# Problems on an Edge Strand, a Proline Loop and Four Arginines

The surface covered here has three parts. One is a target strand, I105 to F109. Another is the loop before it, where E96, P97, M98 and P99 lead into A100, D101, D102 and I104. The third is a set of arginines: R13, R21, R23 and R108. The target is a NUDIX hydrolase from a Vulcanimicrobiota bacterium, and the binder is a minibinder of 65 residues. All structures and outcomes here are computed, not measured: each effect is read from a model's predicted interface, and no experiment has confirmed it.

Target sequence: MKFLVLASGLLVRNGALLLVRCRYEDEPEPLWTLPGGRQEPGEPLARTVQREFREEAGLDVTPSRVAYVSDSVDRHTALAVVNCTFWVDEAGTLREPMPADDAIICARFVPLADAPQLLEADVLRIPVVTALAEPAIAHYFSFDSRTIRVPFFRRTNASAQHG

Starting binder sequence: MKYEVNKEKKTIRLYDDSGNAIMLSKFKNLEEAKKILRELKKEDPSVTPIEGNGDSKILEKEVNQ

Folding the sequences together gives this model.
Amino acid sequence: MKFLVLASGLLVRNGALLLVRCRYEDEPEPLWTLPGGRQEPGEPLARTVQREFREEAGLDVTPSRVAYVSDSVDRHTALAVVNCTFWVDEAGTLREPMPADDAIICARFVPLADAPQLLEADVLRIPVVTALAEPAIAHYFSFDSRTIRVPFFRRTNASAQHG
Amino acid sequence: MKYEVNKEKKTIRLYDDSGNAIMLSKFKNLEEAKKILRELKKEDPSVTPIEGNGDSKILEKEVNQ
């Protein structure tokens, strides 16, 4: 069983949610997702989120509270994923989104009413809609392979050597 | 909303009605840039190029052909 630990963030600015569009090696089209990615060795999840926001959107953020934890097991691929999504706050003067990572082709603040439509994977859409509707609660979701499209990660994460 | 093309950096920016930059999108070639602009116009048919920018005007003409 392969295990992945992911961290992501919800940044809301002026009624709009920050999303990124990312190329994945195994997908024919880029996908909209939250800024985030794999935990790297030696970092806590809060640092993972800060690093990923700098890489994927060019923004400095501070995670504040857990919005949700989700996990999934795909027995066909023998993959277990745990994701922690934080609410994040911006530091200092507001900046334009500016992706630096080559796999990220777009960073965009999308109005909250429209953002769920861009999140094609249920493993992203369902928790995000829930967290936006009830932001004071730290939610938990569990998905199985029959009800979800497995989330895809940045190309560098997909090709990374596992330790 | 207004958009701004930079052909040298191969980017399209989107600005809200208050002038705040809310999107940066990258493209590899003209066909990708056209696709991005067509998607923006599908979402908001009133989106127009930022004034005084030649790269944006050229892309606008290319998409409207």

In the starting pose, the binder's strand 3 runs beside the target strand. I22, L24 and K26 form backbone-to-backbone hydrogen bonds with target F109, A107 and I105. M23 packs against C106 and R108, S25 against C106, and L24 against M98 and P99. The K26 side chain also hydrogen-bonds to the backbone of D101 and I104. Binder R13 pairs with target E96, while helix 1 offers E32 to R23, E39 to R21 and E43 to R108.

The reference is the best design so far, at first the starting design. Substitutions predicted to improve it are carried forward; all others are dropped.

## Strand 3 against the target strand

Trial 1. Does S25L/E43Q weaken or strengthen binding to the target?

Result: Weakens, by a large predicted margin. The reference stays. S25 is a small residue packed on target C106, and E43 forms a salt bridge with target R108. The variant has no reliably predicted pose, so its new contacts can't be read. Glutamine has no charge to offer R108, which may contribute, but the two substitutions can't be separated.

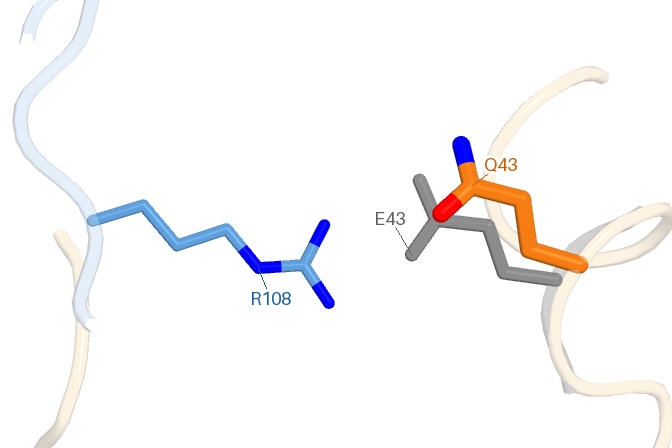
Close-up of E43Q laid onto the earlier design's pose, with the old side chain gray, the new one orange and target R108 blue. Dashes in these pictures mark polar contacts in a single prediction; some don't hold up in repeat predictions, and the text doesn't count them.

Trial 2. Is the M23D/E32N variant a poorer binder of the target than the reference?

Result: Yes, a far poorer binder by prediction, and the reference stays. M23 packs on target C106 and R108, and E32 forms a salt bridge with target R23. The model can't place the variant dependably. One plausible reason is that aspartate is too short and polar to replace methionine's greasy packing, though E32N also removes a charge.

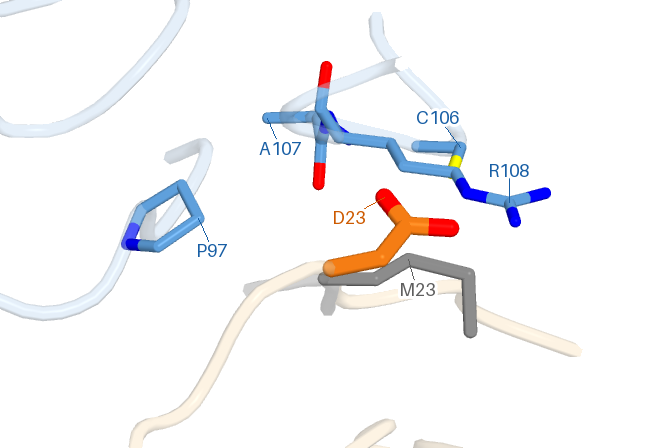
Close-up of M23D laid onto the earlier design's pose, with target P97, C106, A107 and R108.

Trial 3. Is L24E/K35L likely to make the binder stickier toward the target?

Result: No, likely much less sticky. The reference is kept. L24 packs on target M98 and P99 and shares a backbone hydrogen bond with A107, while K35 forms a salt bridge with target E29. No trustworthy pose emerges for the variant. Glutamate probably suits the nonpolar M98 and P99 poorly, but the loss of K35's charge comes with it.

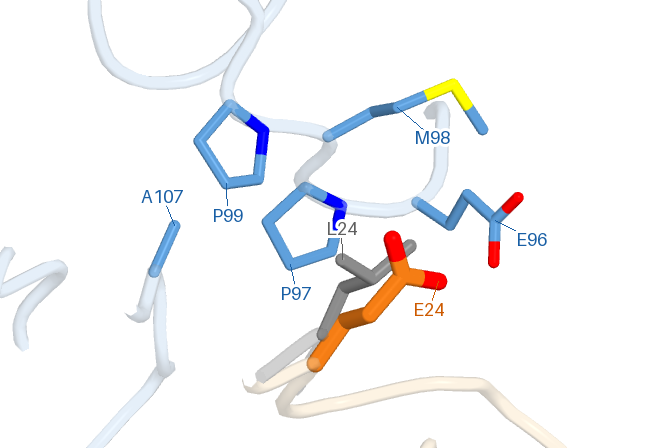
Close-up of L24E laid onto the earlier design's pose, with target E96, P97, M98, P99 and A107.

Trial 4. How should the I22V/L24V variant be ranked against the reference in binding the target?

Result: Above the reference, by prediction, so both valines are carried forward. V22 keeps the backbone hydrogen bond with target F109, and V24 keeps the one with A107. V24 still packs on P99 but gives up M98, while K26 gains packing on P99. Valine's smaller side chain may simply fit well here; which substitution helps is unresolved.

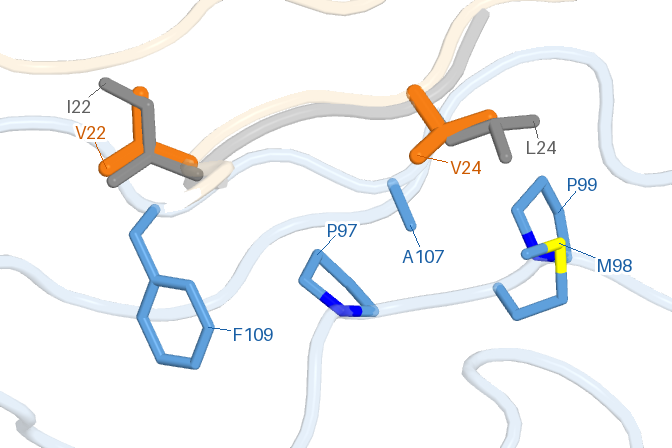
Close-up of L24V and I22V, with target P97, M98, P99, A107 and F109.

Trial 5. Tell me whether A21V/V24L leaves the binder binding the target better or worse than the reference.

Result: Neither; predicted binding looks about equal, and the reference stays. V21 packs on target E96 just as A21 does. L24 recovers the contact with M98 and keeps P99 and the A107 backbone bond, but K26 loses its packing on P99. These exchanges may offset each other, so leucine at 24 remains tolerable in this pairing.

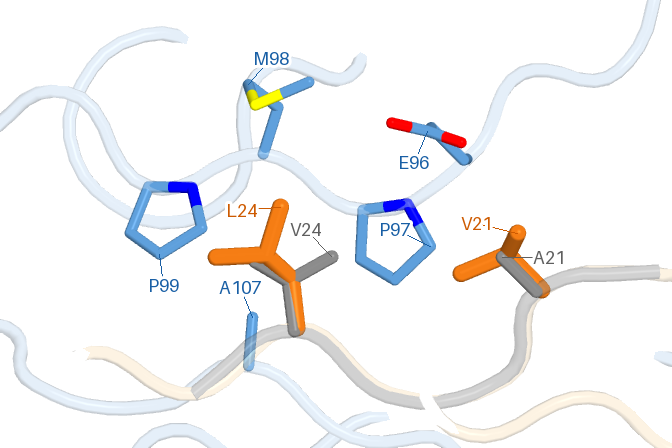
Close-up of V24L and A21V, with target E96, P97, M98, P99 and A107.

## Strand 2 and helix 1 near R108

Trial 6. Assess whether L14D/E43Q damages binding to the target.

Result: It does; predicted binding suffers badly, and the reference stays. L14 only grazes target R108, and D14 has no lasting target contact. Q43 replaces the salt bridge to R108 with a hydrogen bond. V24 gains M98, while K26 loses I105. The contact changes look too modest for so large a drop; a charge where a greasy leucine was may disturb the binder itself.

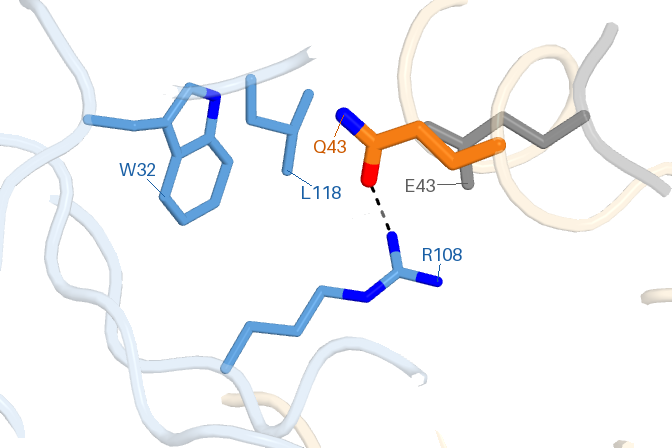
Close-up of E43Q, with target W32, R108 and L118.

Trial 7. Does V22A/L40I weaken or strengthen binding to the target?

Result: Weakens, with a large predicted effect. Neither substitution is kept. A22 retains the backbone hydrogen bond with target F109, so that bond can't explain the result. I40 loses L40's slight touch on R108, K26 loses I105, and K35 loses its salt bridge with E29. Meanwhile R13 gains a hydrogen bond to the backbone of P97, and V24 packs on P97. The contacts leave the size of the drop unexplained.

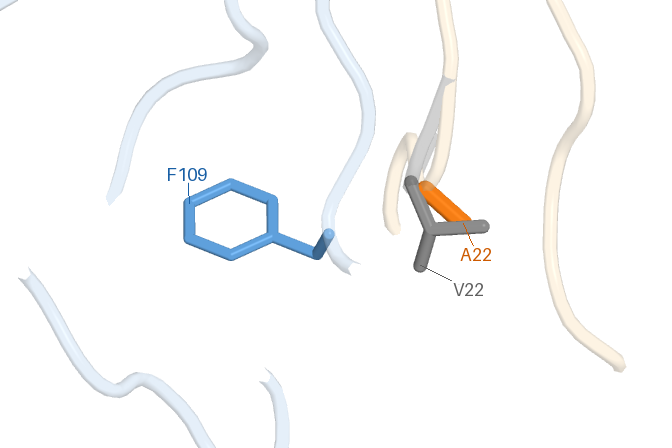
Close-up of V22A, with target F109.

Trial 8. Is the L14D/L40A variant a poorer binder of the target than the reference?

Result: Yes, a far poorer binder by prediction; the reference is unchanged. Both leucines only brush target R108, and neither replacement holds a steady contact. Elsewhere S25 loses C106, K26 loses I105 and K35 loses E29, while V24 gains P97. Swapping two greasy side chains for a charged one and a tiny one may unsettle the binder's own packing, a cause the target contacts can't confirm.

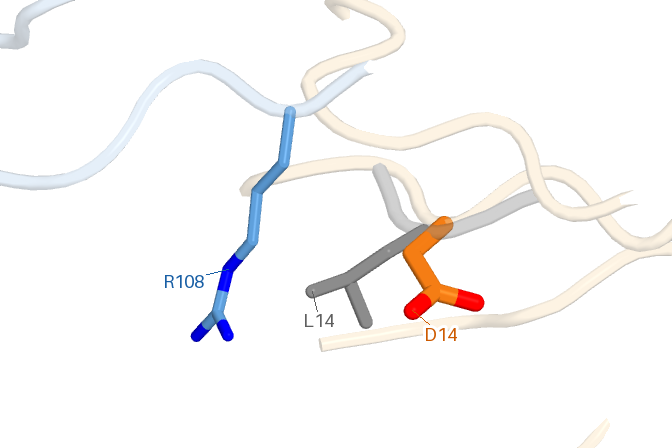
Close-up of L14D, with target R108.

## The E96 to P99 loop and its neighbors

Trial 9. Is A21H/V24Y likely to make the binder stickier toward the target?

Result: No, likely far less sticky, so the reference stands. H21 still packs on target E96. Y24 packs on M98 and P99 and keeps the backbone bond with A107, the same contacts leucine makes there. K26 loses P99, but that also happens in trial 5 without a clear penalty. The contacts therefore don't explain the drop; the bulk of the new rings is one possible cause.

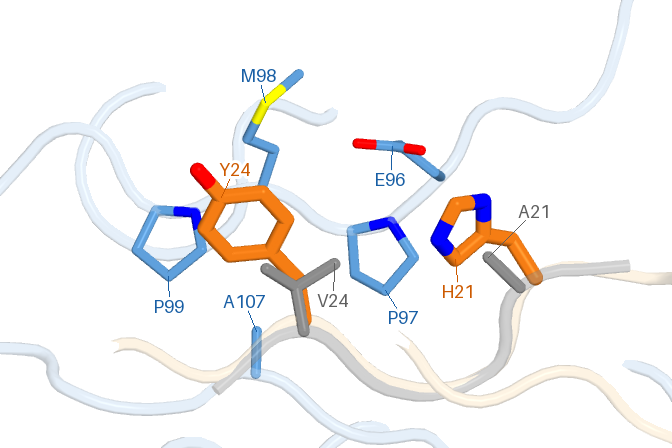
Close-up of V24Y and A21H, with target E96, P97, M98, P99 and A107.

Trial 10. How should the V24F/E43F variant be ranked against the reference in binding the target?

Result: Far below the reference, by prediction, and the reference stays. V24 packs on target P99 and bonds through its backbone to A107; E43 pairs with R108. The variant's placement is too uncertain to interpret. Phenylalanine at 43 cannot supply the negative charge that R108 meets in the reference, a likely handicap, though the larger ring at 24 could matter too.

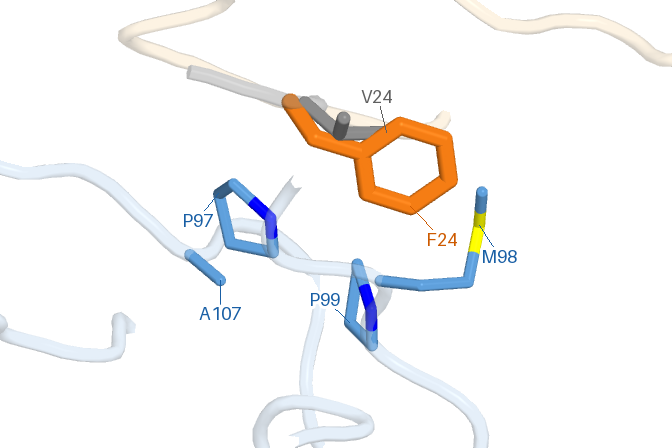
Close-up of V24F laid onto the earlier design's pose, with target P97, M98, P99 and A107.

Trial 11. Tell me whether A21L/M23F leaves the binder binding the target better or worse than the reference.

Result: Much worse, by prediction; the reference is retained. L21 packs on target E96 and P97, and F23 keeps M23's packing on C106 and R108. T11 gains M98, and Y15 gains both packing and a hydrogen bond with E96. But K26 loses its side-chain hydrogen bonds to the backbone of D101 and I104, and its backbone bond with I105. Those polar losses probably outweigh the added packing.

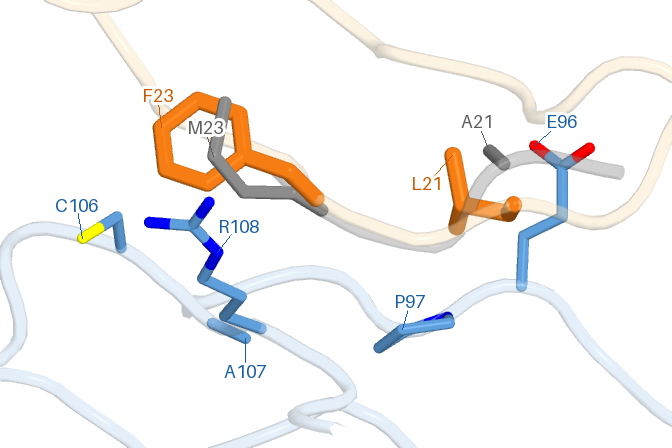
Close-up of M23F and A21L, with target E96, P97, C106, A107 and R108.

## From strand 2 to the D101 and D102 loop

Trial 12. Assess whether Y15G/L40M damages binding to the target.

Result: It does; predicted binding suffers severely, and the reference stays. Y15 has no steady target contact in the reference, and L40 merely skims R108. With no dependable pose for the variant, the interface offers no direct explanation. Glycine removes the whole tyrosine side chain from a strand, which may destabilize the binder, but L40M could also contribute.

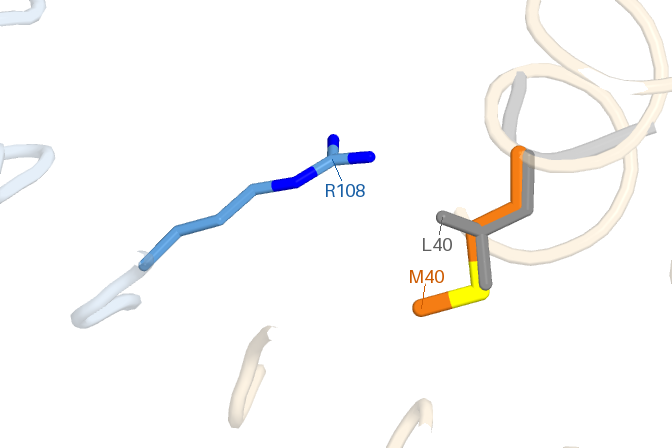
Close-up of L40M laid onto the earlier design's pose, with target R108.

Trial 13. Does L14M/K26E weaken or strengthen binding to the target?

Result: Weakens, by a wide predicted margin. The reference remains. K26 packs on target P99 and I105, hydrogen-bonds through its side chain to the backbone of D101 and I104, and pairs by backbone with I105. L14 makes only a faint contact with R108. The variant's pose is unreliable. Reversing lysine's charge beside the acidic D101 and D102 is a likely problem, though L14M isn't ruled out.

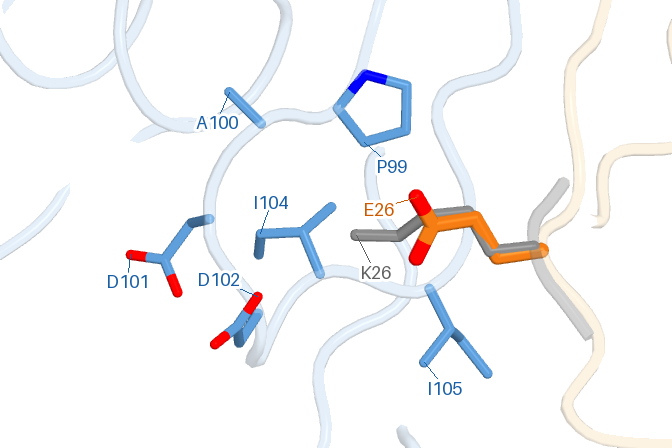
Close-up of K26E laid onto the earlier design's pose, with target P99, A100, D101, D102, I104 and I105.

Trial 14. Is the V22W/E43H variant a poorer binder of the target than the reference?

Result: Yes, a much poorer binder by prediction; neither substitution is kept. W22 keeps the backbone bond with target F109 and adds packing on A16, F109 and P111. H43 gives up the salt bridge with R108 and has only a marginal contact with L118. Losing glutamate's negative charge may cost more than tryptophan's extra packing returns, but the pair isn't separated.

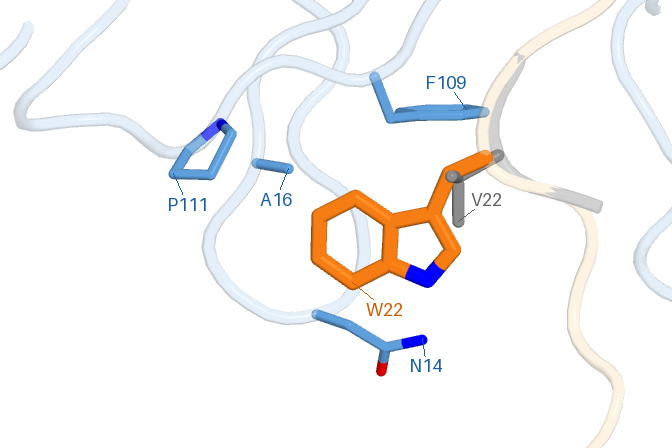
Close-up of V22W, with target N14, A16, F109 and P111.

## M98, C106 and the arginine partners

Trial 15. Is T11I/S25A likely to make the binder stickier toward the target?

Result: Yes, likely stickier, so both substitutions join the reference. T11 has no steady target contact, while I11 lightly touches M98. A25 packs on C106 as S25 does, and V24 now reaches P97 and M98. The added nonpolar character probably suits this greasy patch, though the share owed to each substitution is unknown.

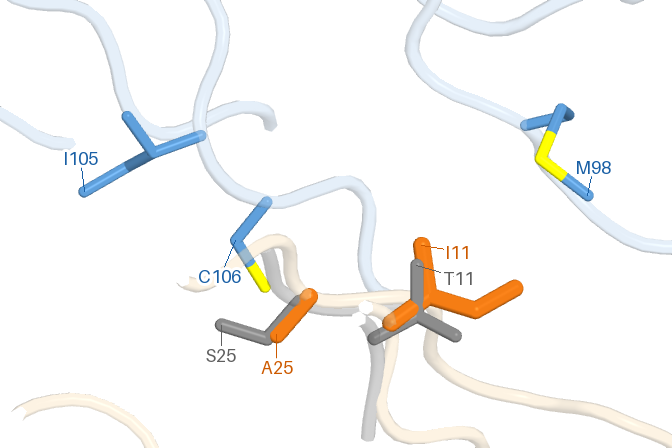
Close-up of S25A and T11I, with target M98, I105 and C106.

Trial 16. How should the K26V/E39L variant be ranked against the reference in binding the target?

Result: Far below the reference, by prediction; the reference stays. V26 keeps its packing on target P99 and its backbone bond with I105, but loses the side-chain bonds to the backbone of D101 and I104. L39 packs on R21 in place of a salt bridge. V24 gains E96, I36 gains I105, E43 pairs with R21, and K28 no longer crowds the like-charged R23. Valine's inability to hydrogen-bond through its side chain is a likely cost.

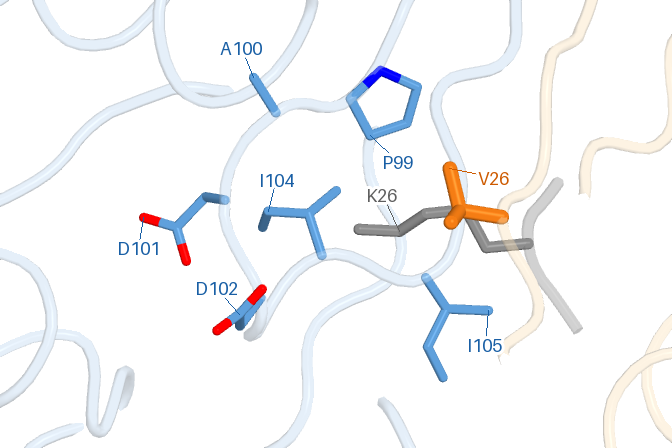
Close-up of K26V, with target P99, A100, D101, D102, I104 and I105.

Trial 17. Tell me whether R13I/M23Y leaves the binder binding the target better or worse than the reference.

Result: Worse, by prediction, and the reference is kept. R13 packs on target E96 and forms a salt bridge with it; I13 scarcely meets E96. Y23 still packs on C106 and R108. I11 gains M98, V24 loses it, and E39 loses its salt bridge with R21. Losing R13's positive charge opposite E96 is a plausible cause, though M23Y may share it.

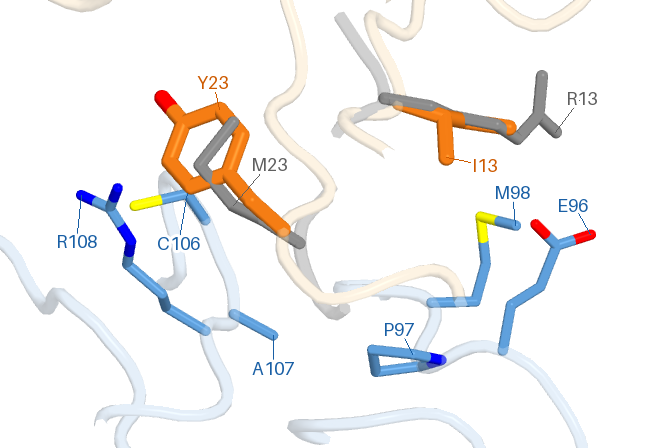
Close-up of M23Y and R13I, with target E96, P97, M98, C106, A107 and R108.

The overall best by prediction is the design from trial 15, which carries T11I, I22V, L24V and S25A.

Final binder sequence: MKYEVNKEKKIIRLYDDSGNAVMVAKFKNLEEAKKILRELKKEDPSVTPIEGNGDSKILEKEVNQ

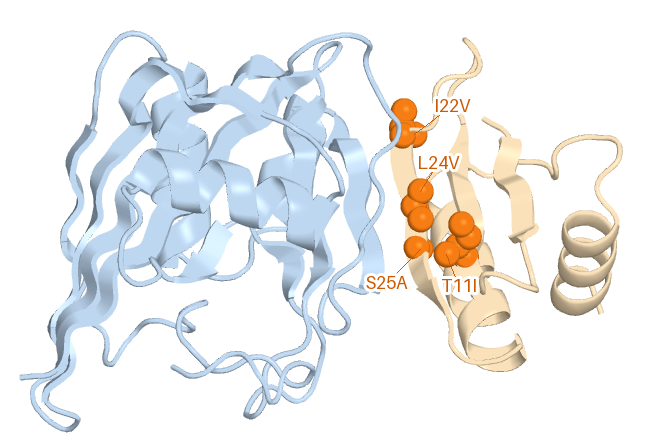
The whole final complex, with the target pale blue, the binder pale orange and the side chains that differ from the start as orange spheres.

## What this target wants from a binder

The predictions favor a strand laid beside target I105 to F109, with compact nonpolar side chains at binder positions 22 and 24. Valine does well at both; leucine at 24 is tolerated, while glutamate, tyrosine and phenylalanine there all appear in much poorer variants. Backbone pairing alone is not enough, since alanine and tryptophan at 22 keep it in variants that fall far behind.

Position 25 appears to want a small residue against C106, with alanine favored over leucine. Position 23 favors methionine; aromatic replacements keep its packing but appear in poorer variants. Lysine at 26 looks valuable for its side-chain bonds to the D101 and I104 backbone, and both glutamate and valine there accompany large losses.

Charge should match the target: arginine at 13 for E96, glutamate at 39 for R21 and glutamate at 43 for R108. Every replacement tried at 43 accompanies a large predicted loss. L14 and L40 are best left alone, even though they hardly meet the target. Most of these lessons come from paired substitutions, so they are leads to test singly, not settled rules.